# Fitting an antibody to an acidic, partly greasy surface

How do you grip a surface that mixes negative charges with hydrophobic side chains? Carboxylates are costly to bury without a polar partner, while nonpolar groups reward close packing. This largely helical site on a bacterial DUF4440 domain-containing protein presents both to an antibody Fv.

Target sequence: MSGAGLPADAALAAGLEVLERALHAPAVRADPERLDALLDEDFSEIGSSGQCYGRDAALQEIPLERAQVLIESEQYAVWLLADGLAQVRYRSRHYLDGQPQGWVLRSSLWRRHGDGWRMLFHQGTPEAR

Starting antibody: VH: QVQLQHSGGGLEQPGGSLRISCAASGFTFSDYAMSWVRQAPGKGLQWVSTILARDDDTHYADSVRGRFTVSRDTSKNMVYLQMNSLRVEDTALYYCVKEGWRSNFWGQGTLVTVSS VL: DIQMTQSPATLSVSPGETVTLSCRASQSIGYVLAWYRHKAGQAPMILVSGKNKRASGAPARFSGSGYGTEFTLTITSLQSEDFAVYYCLQNREFPFTFGQGTKVEVK

A model of the two together, with the target as the first chain:
């Protein structure tokens, strides 16, 4: 953690938190075009189950979620690792049909794309109890 | 090169069972949903089933739910459709489909005929 | 289940003409619709999906329009390979459903 980069300035940190939270919003998750705009062309993720997923699966399958999935998140910290590369760290939990699941520690890499940012990588790790 | 090679088609009696297969190559098999789509003689396309990349979740058309099972073996890059309690209306050319964002790939299909 | 209804059932046209095919969904599917061309003896080919996004390898003469329940596919300057059957597919929710098809044939 220390030595990974500089803390992002307040404007960048707030902006990336907004983008991360947009990917949690049910309306965005239901819309493949909005997901497409937020995911880097090289996007990949490691889910909290340990399974790896690519961009195509995310764009195709997230909008098909049947269960009411609500995501609660907190404790955001944003680091600028290099010019055009930032890390967003936080914890989240899902509510599946109104039932809270366990907390998951999250790390996302965001890469600059034109005047904005797109998510390059996401990983979740179940929080230790 | 994406390739989908079909096998397992043929003739069966109503009430019988048949398993059709699709061998995949040229892509990371576990990263993509796979679907079955069929076309009965003189009819249009009908979606049959999908197995999702995320958690191998399975979905079926109402006309086959409870009778057909889609599955896959990632170690062999194979997708399967187990067809039980076959009916005459299941007679069709069955296509294996690799799903993708704004792009998909279709096999050439395998014919399943159900008749007494 | 969402039903997809295509019109017309058959369209007789000459090469070089511009045509418009229609697809109607029984309930809103937003933009989540794809168009396919299916030539006899070949696998179906995806042409256009979403907000008029042409699929990789699909010719520029194909374009889609629509939102909600009403959708169209426009083919400008019909070529010989375009005399085929066209399907719309909703993949907004399971079960996925195709329209019954529109046959485009030479006049």
């Amino acid at each position: 953690m220390s030595g990974a980069g500089l803390p992002a300035d307040a404007a960048l940190a707030a902006g990336l938190e907004v983008l991360e939270r947009a990917l949690h919003a049910p309306a965005v998750r239901a819309d493949p075009e909005r997901l497409d705009a937020l995911l880097d062309e090289d996007f990949s993720e490691i889910g909290s189950s340990g399974q790896c997923y690519g961009r195509d699966a995310a764009l195709q399958e997230i909008p098909l979620e049947r269960a009411q999935v609500l995501i609660e998140s907190e404790q955001y910290a944003v680091w600028l690792l290099a010019d055009g590369l930032a890390q967003v760290r936080y914890r989240s939990r899902h509510y599946l049909d109104g039932q809270p699941q366990g907390w998951v520690l999250r790390s996302s890499l965001w890469r600059r794309h034109g005047d904005g940012w797109r998510m390059l990588f996401h990983q979740g790790t179940p929080e230790a109890r | 090169q994406v390739q989908l090679q079909h096998s397992g088609g043929g003739l069966e009696q109503p009430g019988g069972s048949l398993r059709i297969s699709c061998a995949a190559s040229g892509f990371t098999f576990s990263d993509y949903a796979m679907s079955w789509v069929r076309q009965a003689p003189g009819k249009g396309l009908q979606w049959v089933s999908t197995i999702l990349a995320r958690d191998d979740d399975t979905h079926y058309a109402d006309s086959v739910r409870g009778r057909f099972t889609v599955s896959r073996d990632t170690s062999k890059n194979m997708v399967y459709l187990q067809m039980n309690s076959l009916r005459v209306e299941d007679t069709a050319l069955y296509y294996c489909v690799k799903e993708g964002w704004r792009s998909n790939f279709w096999g050439q299909g395998t014919l399943v005929t159900v008749s007494s | 289940d969402i039903q997809m209804t295509q019109s017309p059932a058959t369209l007789s046209v000459s090469p070089g003409e511009t045509v418009t095919l229609s697809c109607r969904a029984s309930q809103s599917i937003g933009y989540v619709l794809a168009w396919y061309r299916h030539k006899a003896g070949q696998a179906p080919m995806i042409l256009v999906s979403g907000k008029n996004k042409r699929a990789s390898g699909a010719p520029a003469r194909f374009s889609g329009s629509g939102y909600g329940t009403e959708f169209t596919l426009t083919i400008t300057s019909l070529q010989s390979e375009d005399f085929a059957v066209y399907y719309c597919l909703q993949n907004r929710e399971f079960p996925f459903t195709f329209g019954q098809g529109t046959k485009v044939e030479v006049k």

HC and LC denote the antibody's heavy and light chains, and numbering is sequential along each chain. Every structure, gain, loss and neutral result here is computed rather than measured.

## 1. HC Asp55→Thr and Gly100→Lys

Problem: HC Asp55 grazes target Gln51 and Tyr53, while the HC Gly100 backbone hydrogen-bonds to target Gln60. Is binding better after these mutations, or not?

Solution: Better, the prediction says, and both carry forward. HC Lys100 keeps the backbone bond and adds packing and a salt bridge with target Asp56. HC Thr55 brushes target Glu61, and HC Arg54 gains contact with target Ile62. The charge pair plausibly helps, though neither mutation is tested alone.

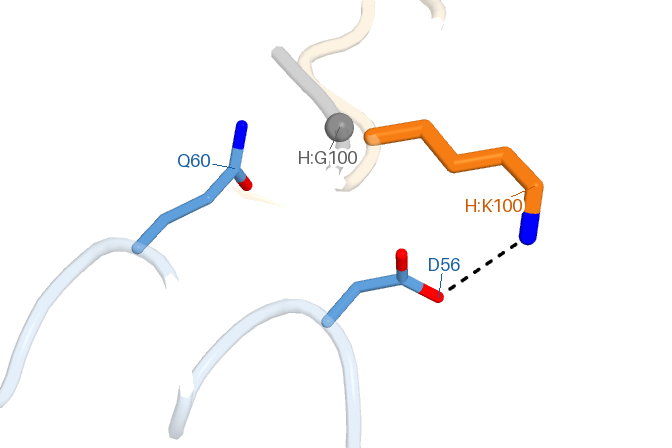
HC Gly100→Lys beside target Asp56 and Gln60, with the old residue gray, the new one orange and the target's residues blue. Only one of the repeated predictions is pictured each time, with dashes for its possible hydrogen bonds; the discussion ignores those that don't recur across predictions.

## 2. HC Tyr32→Asn, HC Arg102→Leu and LC Phe96→Leu

Problem: HC Tyr32 rests against target Asp56, HC Arg102 forms salt bridges with target Glu33 and Asp36, and LC Phe96 meets target Leu64. What happens to binding when all three change?

Solution: Predicted binding deteriorates. HC Asn32 adds a hydrogen bond to target Asp56, but the salt bridges vanish and LC Leu96 scarcely reaches target Leu64. HC Trp101 also loses its backbone bond to target Asp56. The losses probably outweigh the gain.

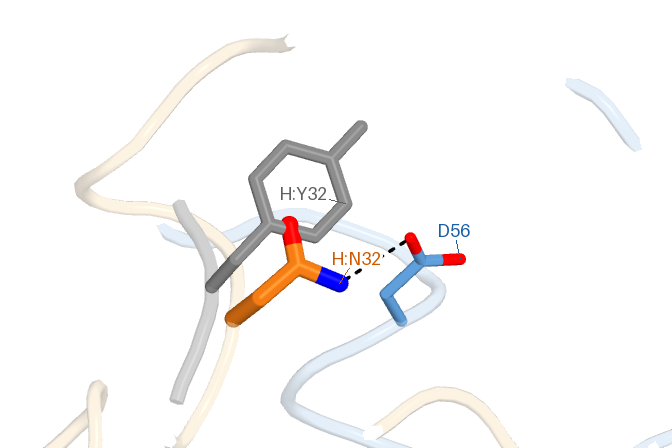
HC Tyr32→Asn beside target Asp56.

## 3. HC Leu52→Asn

Problem: HC Leu52, in CDR-H2, lies against target Glu61. Would I regret ordering asparagine here?

Solution: Probably, as modelled binding gets worse. HC Asn52 still meets target Glu61, although HC Lys100 stops packing against target Asp56. The position may prefer a nonpolar side chain despite its charged neighbor.

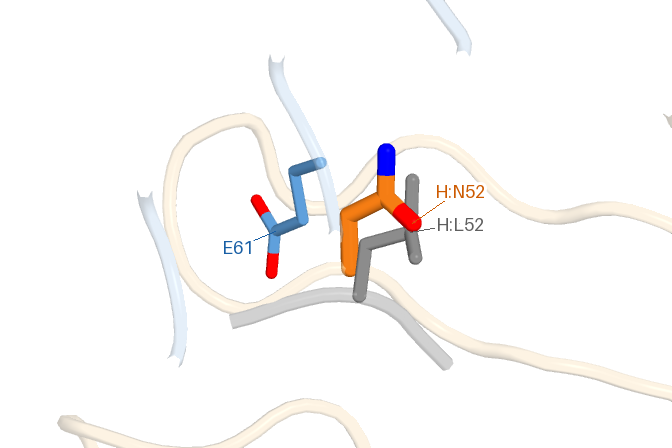
HC Leu52→Asn beside target Glu61.

## 4. HC Asp31→Ile and LC Arg92→Val

Problem: HC Asp31 skims target Cys52, Gly54 and Ala57, and LC Arg92 hydrogen-bonds to the backbone of target Pro63. Any binding benefit from making both hydrophobic?

Solution: None; the pair is a predicted liability. HC Ile31 packs against target Tyr53, but LC Val92 gives up the hydrogen bond and only grazes target Leu64. HC Lys100 loses its salt bridge too, so the new packing may not repay the missing polar contacts.

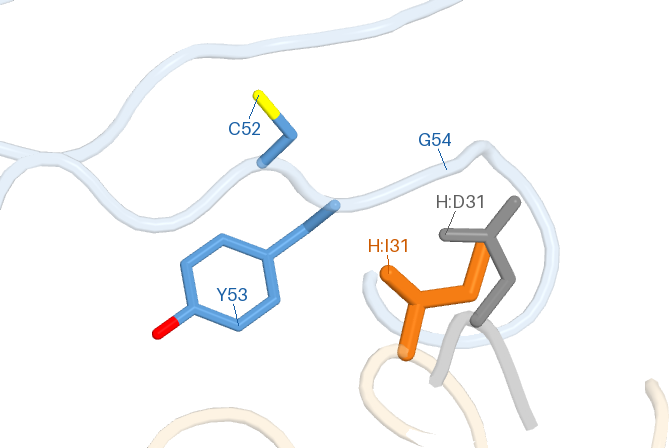
HC Asp31→Ile with target Cys52, Tyr53 and Gly54.

## 5. HC Tyr32→Phe, Ala53→Ile and Arg102→Gln

Problem: HC Tyr32 contacts target Asp56, the HC Ala53 backbone hydrogen-bonds to target Glu61, and HC Arg102 pairs with target Glu33 and Asp36. Does this variant lose or gain affinity against the best design so far?

Solution: It loses a great deal of predicted affinity. HC Ile53 keeps the backbone bond and packs against target Tyr53 and Glu61, but HC Phe32 makes only glancing contact and HC Gln102 finds no steady partner. As in trial 2, removing the arginine's charge is a suspect, though other mutations accompany it both times.

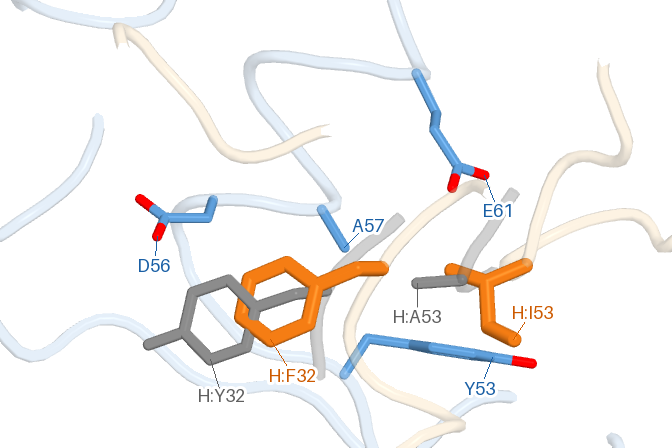
HC Ala53→Ile and Tyr32→Phe with target Tyr53, Asp56, Ala57 and Glu61.

## 6. HC Leu52→Ile, Arg54→Leu and Glu99→Asp

Problem: HC Leu52 touches target Glu61, HC Arg54 spreads across target Tyr53, Ala57, Glu61 and Ile62, and HC Glu99 brushes target Gln60. Is binding better after these swaps, or not?

Solution: It is predicted to be far worse. The variant cannot be placed reliably on the target, so its contacts offer no explanation. Losing the arginine's broad footprint is one possibility.

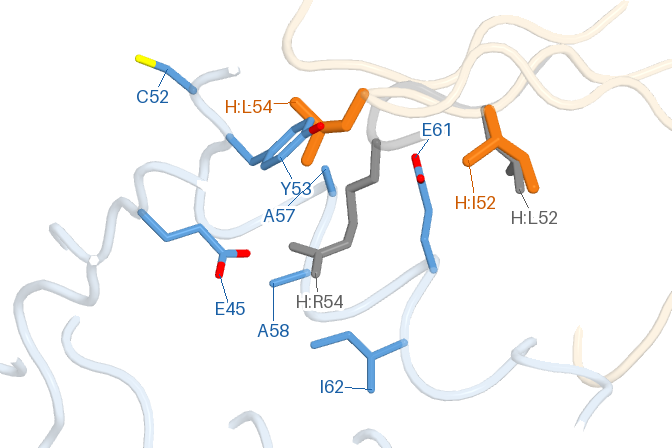
HC Arg54→Leu and Leu52→Ile, laid onto the earlier design's pose, near target Tyr53, Ala57, Glu61 and Ile62.

## 7. HC Leu52→His

Problem: HC Leu52 sits against target Glu61. What happens to binding with a histidine ring there?

Solution: Computed binding deteriorates sharply. HC His52 reaches both target Glu61 and Leu64, yet HC Trp101 stops packing against target Asp56 and LC Arg92 loses its bond to target Pro63. As with asparagine, burying polar atoms may be costly, though the contacts hardly explain so large a drop.

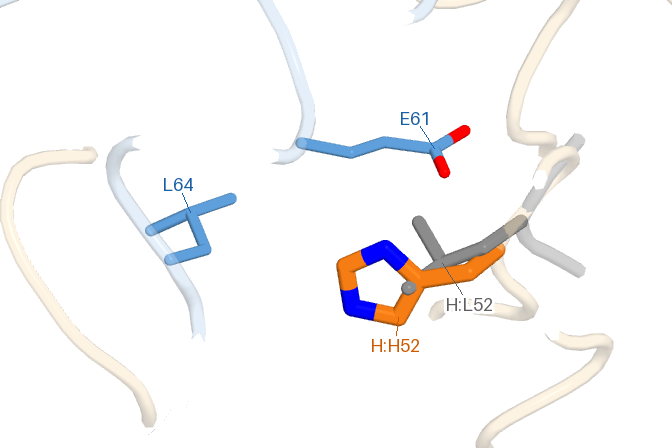
HC Leu52→His with target Glu61 and Leu64.

## 8. HC Asp31→Trp

Problem: HC Asp31, in CDR-H1, only skims target Cys52, Gly54 and Ala57. Is a bulky tryptophan something I'd regret ordering?

Solution: No, it improves predicted binding and joins the best design so far. HC Trp31 lies across the target's strand residues Ser44, Cys52, Tyr53 and Gly54. The broad indole probably covers surface that aspartate leaves open, and removing a negative charge may also suit this acidic site.

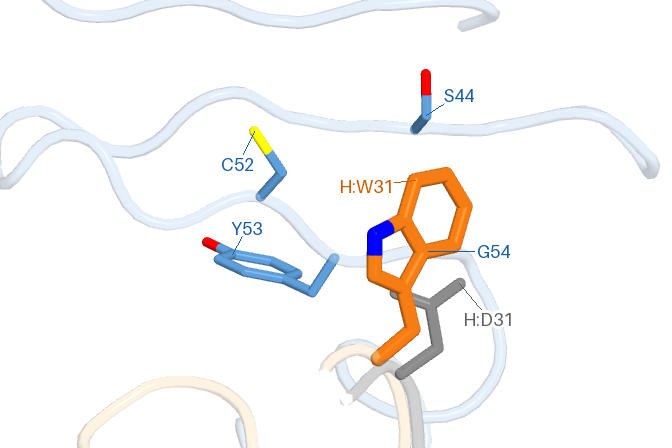
HC Asp31→Trp with target Ser44, Cys52, Tyr53 and Gly54.

## 9. HC Thr55→Leu and LC Phe94→Leu

Problem: HC Thr55 lightly touches target Gln51 and Glu61, while LC Phe94 presses against target Leu64. Any benefit from leucine at both positions?

Solution: None, as modelled binding weakens. HC Leu55 gains a backbone bond to target Glu61 and packs against target Glu61, Leu64 and Glu65, but LC Leu94 has no lasting contact. The lost aromatic ring may matter more than these additions.

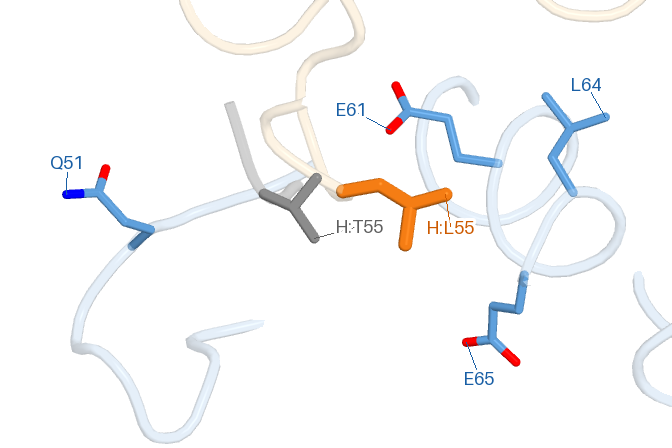
HC Thr55→Leu with target Gln51, Glu61, Leu64 and Glu65.

## 10. HC Leu52→Phe, Thr55→Asp and Asp57→Ser

Problem: HC Leu52 contacts target Glu61, HC Thr55 grazes target Gln51 and Glu61, and HC Asp57 has no steady partner. Is affinity lost or gained?

Solution: Predicted affinity is gained, and all three carry forward. HC Phe52 spans target Glu61 and Leu64, as histidine does, but with a nonpolar ring. It is the likeliest contributor, since HC Ser57 makes no stable contact and the restored HC Asp55 puts a like charge near target Glu61. Still, no variant isolates it. The gain comes despite LC Arg92 losing its bond to target Pro63.

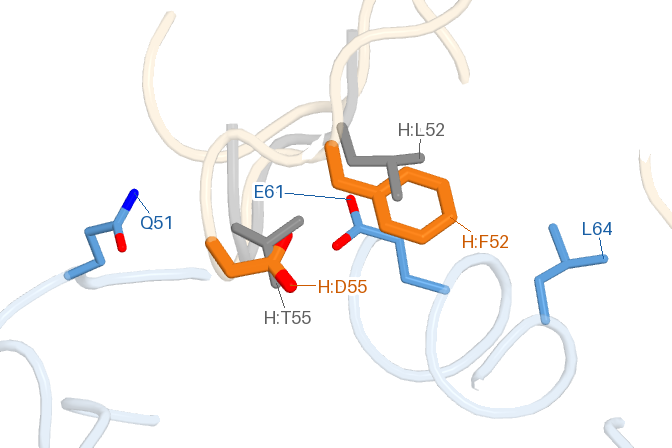
HC Leu52→Phe and Thr55→Asp with target Gln51, Glu61 and Leu64.

## 11. HC Ser30→Asn, Arg54→Lys and Trp101→Tyr

Problem: HC Ser30 brushes target Cys52, HC Arg54 covers target Tyr53, Ala57, Glu61 and Ile62, and HC Trp101 nestles against target Pro32, Asp56 and Leu59. Is binding better after these conservative swaps, or not?

Solution: It is computed to be worse. HC Asn30 hydrogen-bonds to the target Cys52 backbone, and HC Lys54 bonds to target Tyr53 but leaves target Ala57. HC Tyr101 shifts some packing from target Asp56 to target Asp36 and Gln60, while HC Lys100 loses its backbone bond. The larger original side chains may simply fit better.

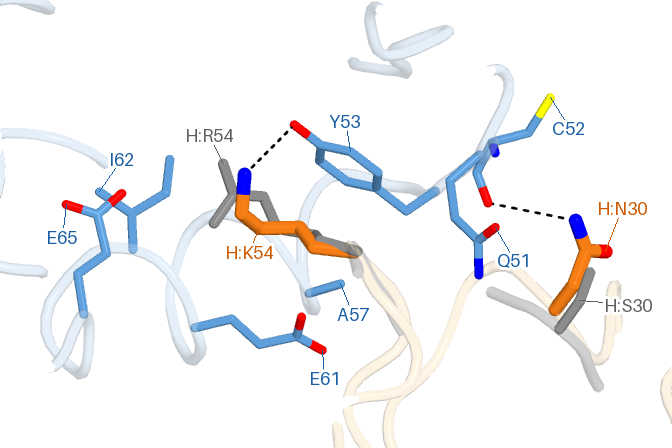
HC Arg54→Lys and Ser30→Asn near target Cys52, Tyr53, Ala57, Glu61 and Ile62.

## 12. HC Glu99→Leu

Problem: HC Glu99, in CDR-H3, hardly reaches target Gln60. What happens to binding when leucine replaces this acid?

Solution: Predicted binding stays about level, and the mutation is not kept. HC Leu99 merely skims target Asp56 and Gln60, suggesting a peripheral position. A new contact between LC Lys51 and target Glu33 brings no evident net gain.

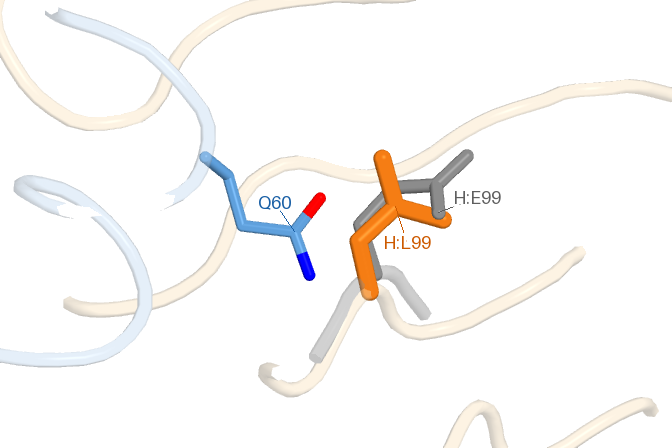
HC Glu99→Leu beside target Gln60.

## 13. HC Ser30→Asn and Asp55→Ala

Problem: HC Ser30 grazes target Cys52, and HC Asp55 sits near the similarly charged target Glu61. Would I regret ordering this pair?

Solution: Probably, because predicted binding worsens. HC Ala55 removes the like charge and forms a backbone bond to target Glu61, while HC Asn30 finds no steady contact. HC Arg54 gains a salt bridge with target Glu45 but loses packing against target Glu61, and HC Trp31 lets go of target Cys52. This rearrangement may cost more than it returns.

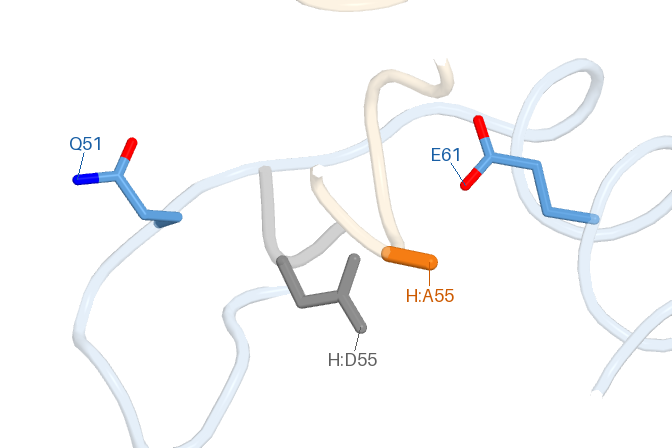
HC Asp55→Ala with target Gln51 and Glu61.

## 14. LC Asn91→Gly

Problem: LC Asn91, in CDR-L3, just brushes target Leu64. Any benefit from removing its side chain?

Solution: Neither benefit nor harm is predicted, so asparagine stays. LC Gly91 makes similarly faint contact, suggesting that the side chain contributes little.

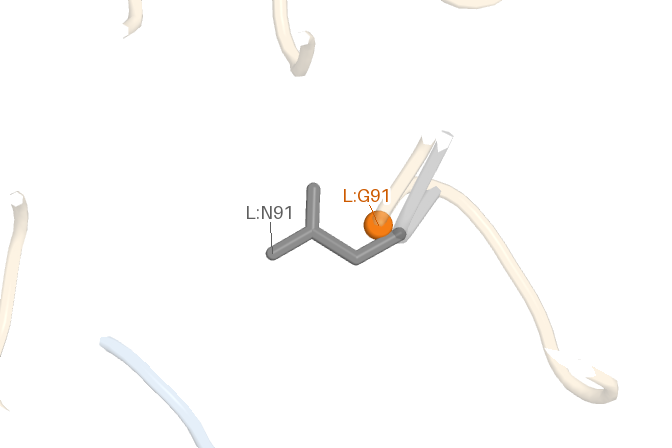
LC Asn91→Gly, with no target residue close enough to draw.

## What this target wants

The overall best design comes from trial 10 and is predicted to bind far better than the start. It carries HC Asp31→Trp, Leu52→Phe, Asp57→Ser and Gly100→Lys, with HC position 55 back at aspartate.

Final sequence: VH: QVQLQHSGGGLEQPGGSLRISCAASGFTFSWYAMSWVRQAPGKGLQWVSTIFARDDSTHYADSVRGRFTVSRDTSKNMVYLQMNSLRVEDTALYYCVKEKWRSNFWGQGTLVTVSS VL: DIQMTQSPATLSVSPGETVTLSCRASQSIGYVLAWYRHKAGQAPMILVSGKNKRASGAPARFSGSGYGTEFTLTITSLQSEDFAVYYCLQNREFPFTFGQGTKVEVK

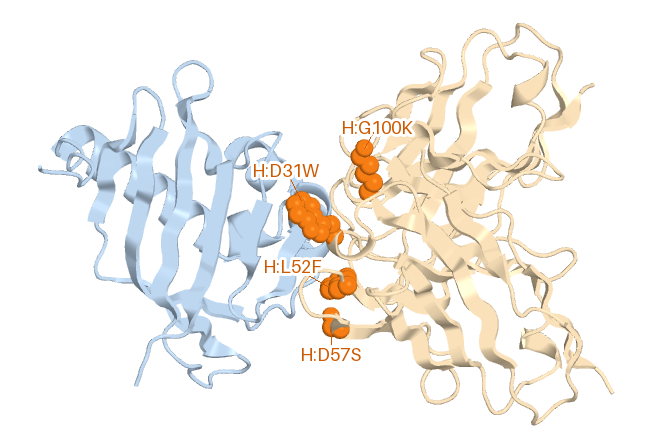
The final complex, with the target pale blue, the antibody pale orange and side chains that differ from the start as orange spheres.

The predictions favor broad aromatic packing. The clearest case is tryptophan at HC 31, over the target's strand residues. Combined mutations also support HC Phe52 against target Glu61 and Leu64, HC Trp101 against target Pro32 and Leu59, and LC Phe94 and Phe96 around target Leu64.

They also favor long, positive side chains, again on evidence from combined mutations. HC Arg102 pairs with target Glu33 and Asp36, and HC Arg54 stretches from target Tyr53 to Ile62. HC Lys100 joins HC Tyr32 against target Asp56, although its salt bridge is absent from the final model.

The predictions argue against asparagine or histidine at HC 52 and, less directly, against shrinking the interface aromatics or replacing those HC arginines. An added hydrogen bond or a removed like charge is a poor guide by itself, so check what the neighboring residues give up in exchange.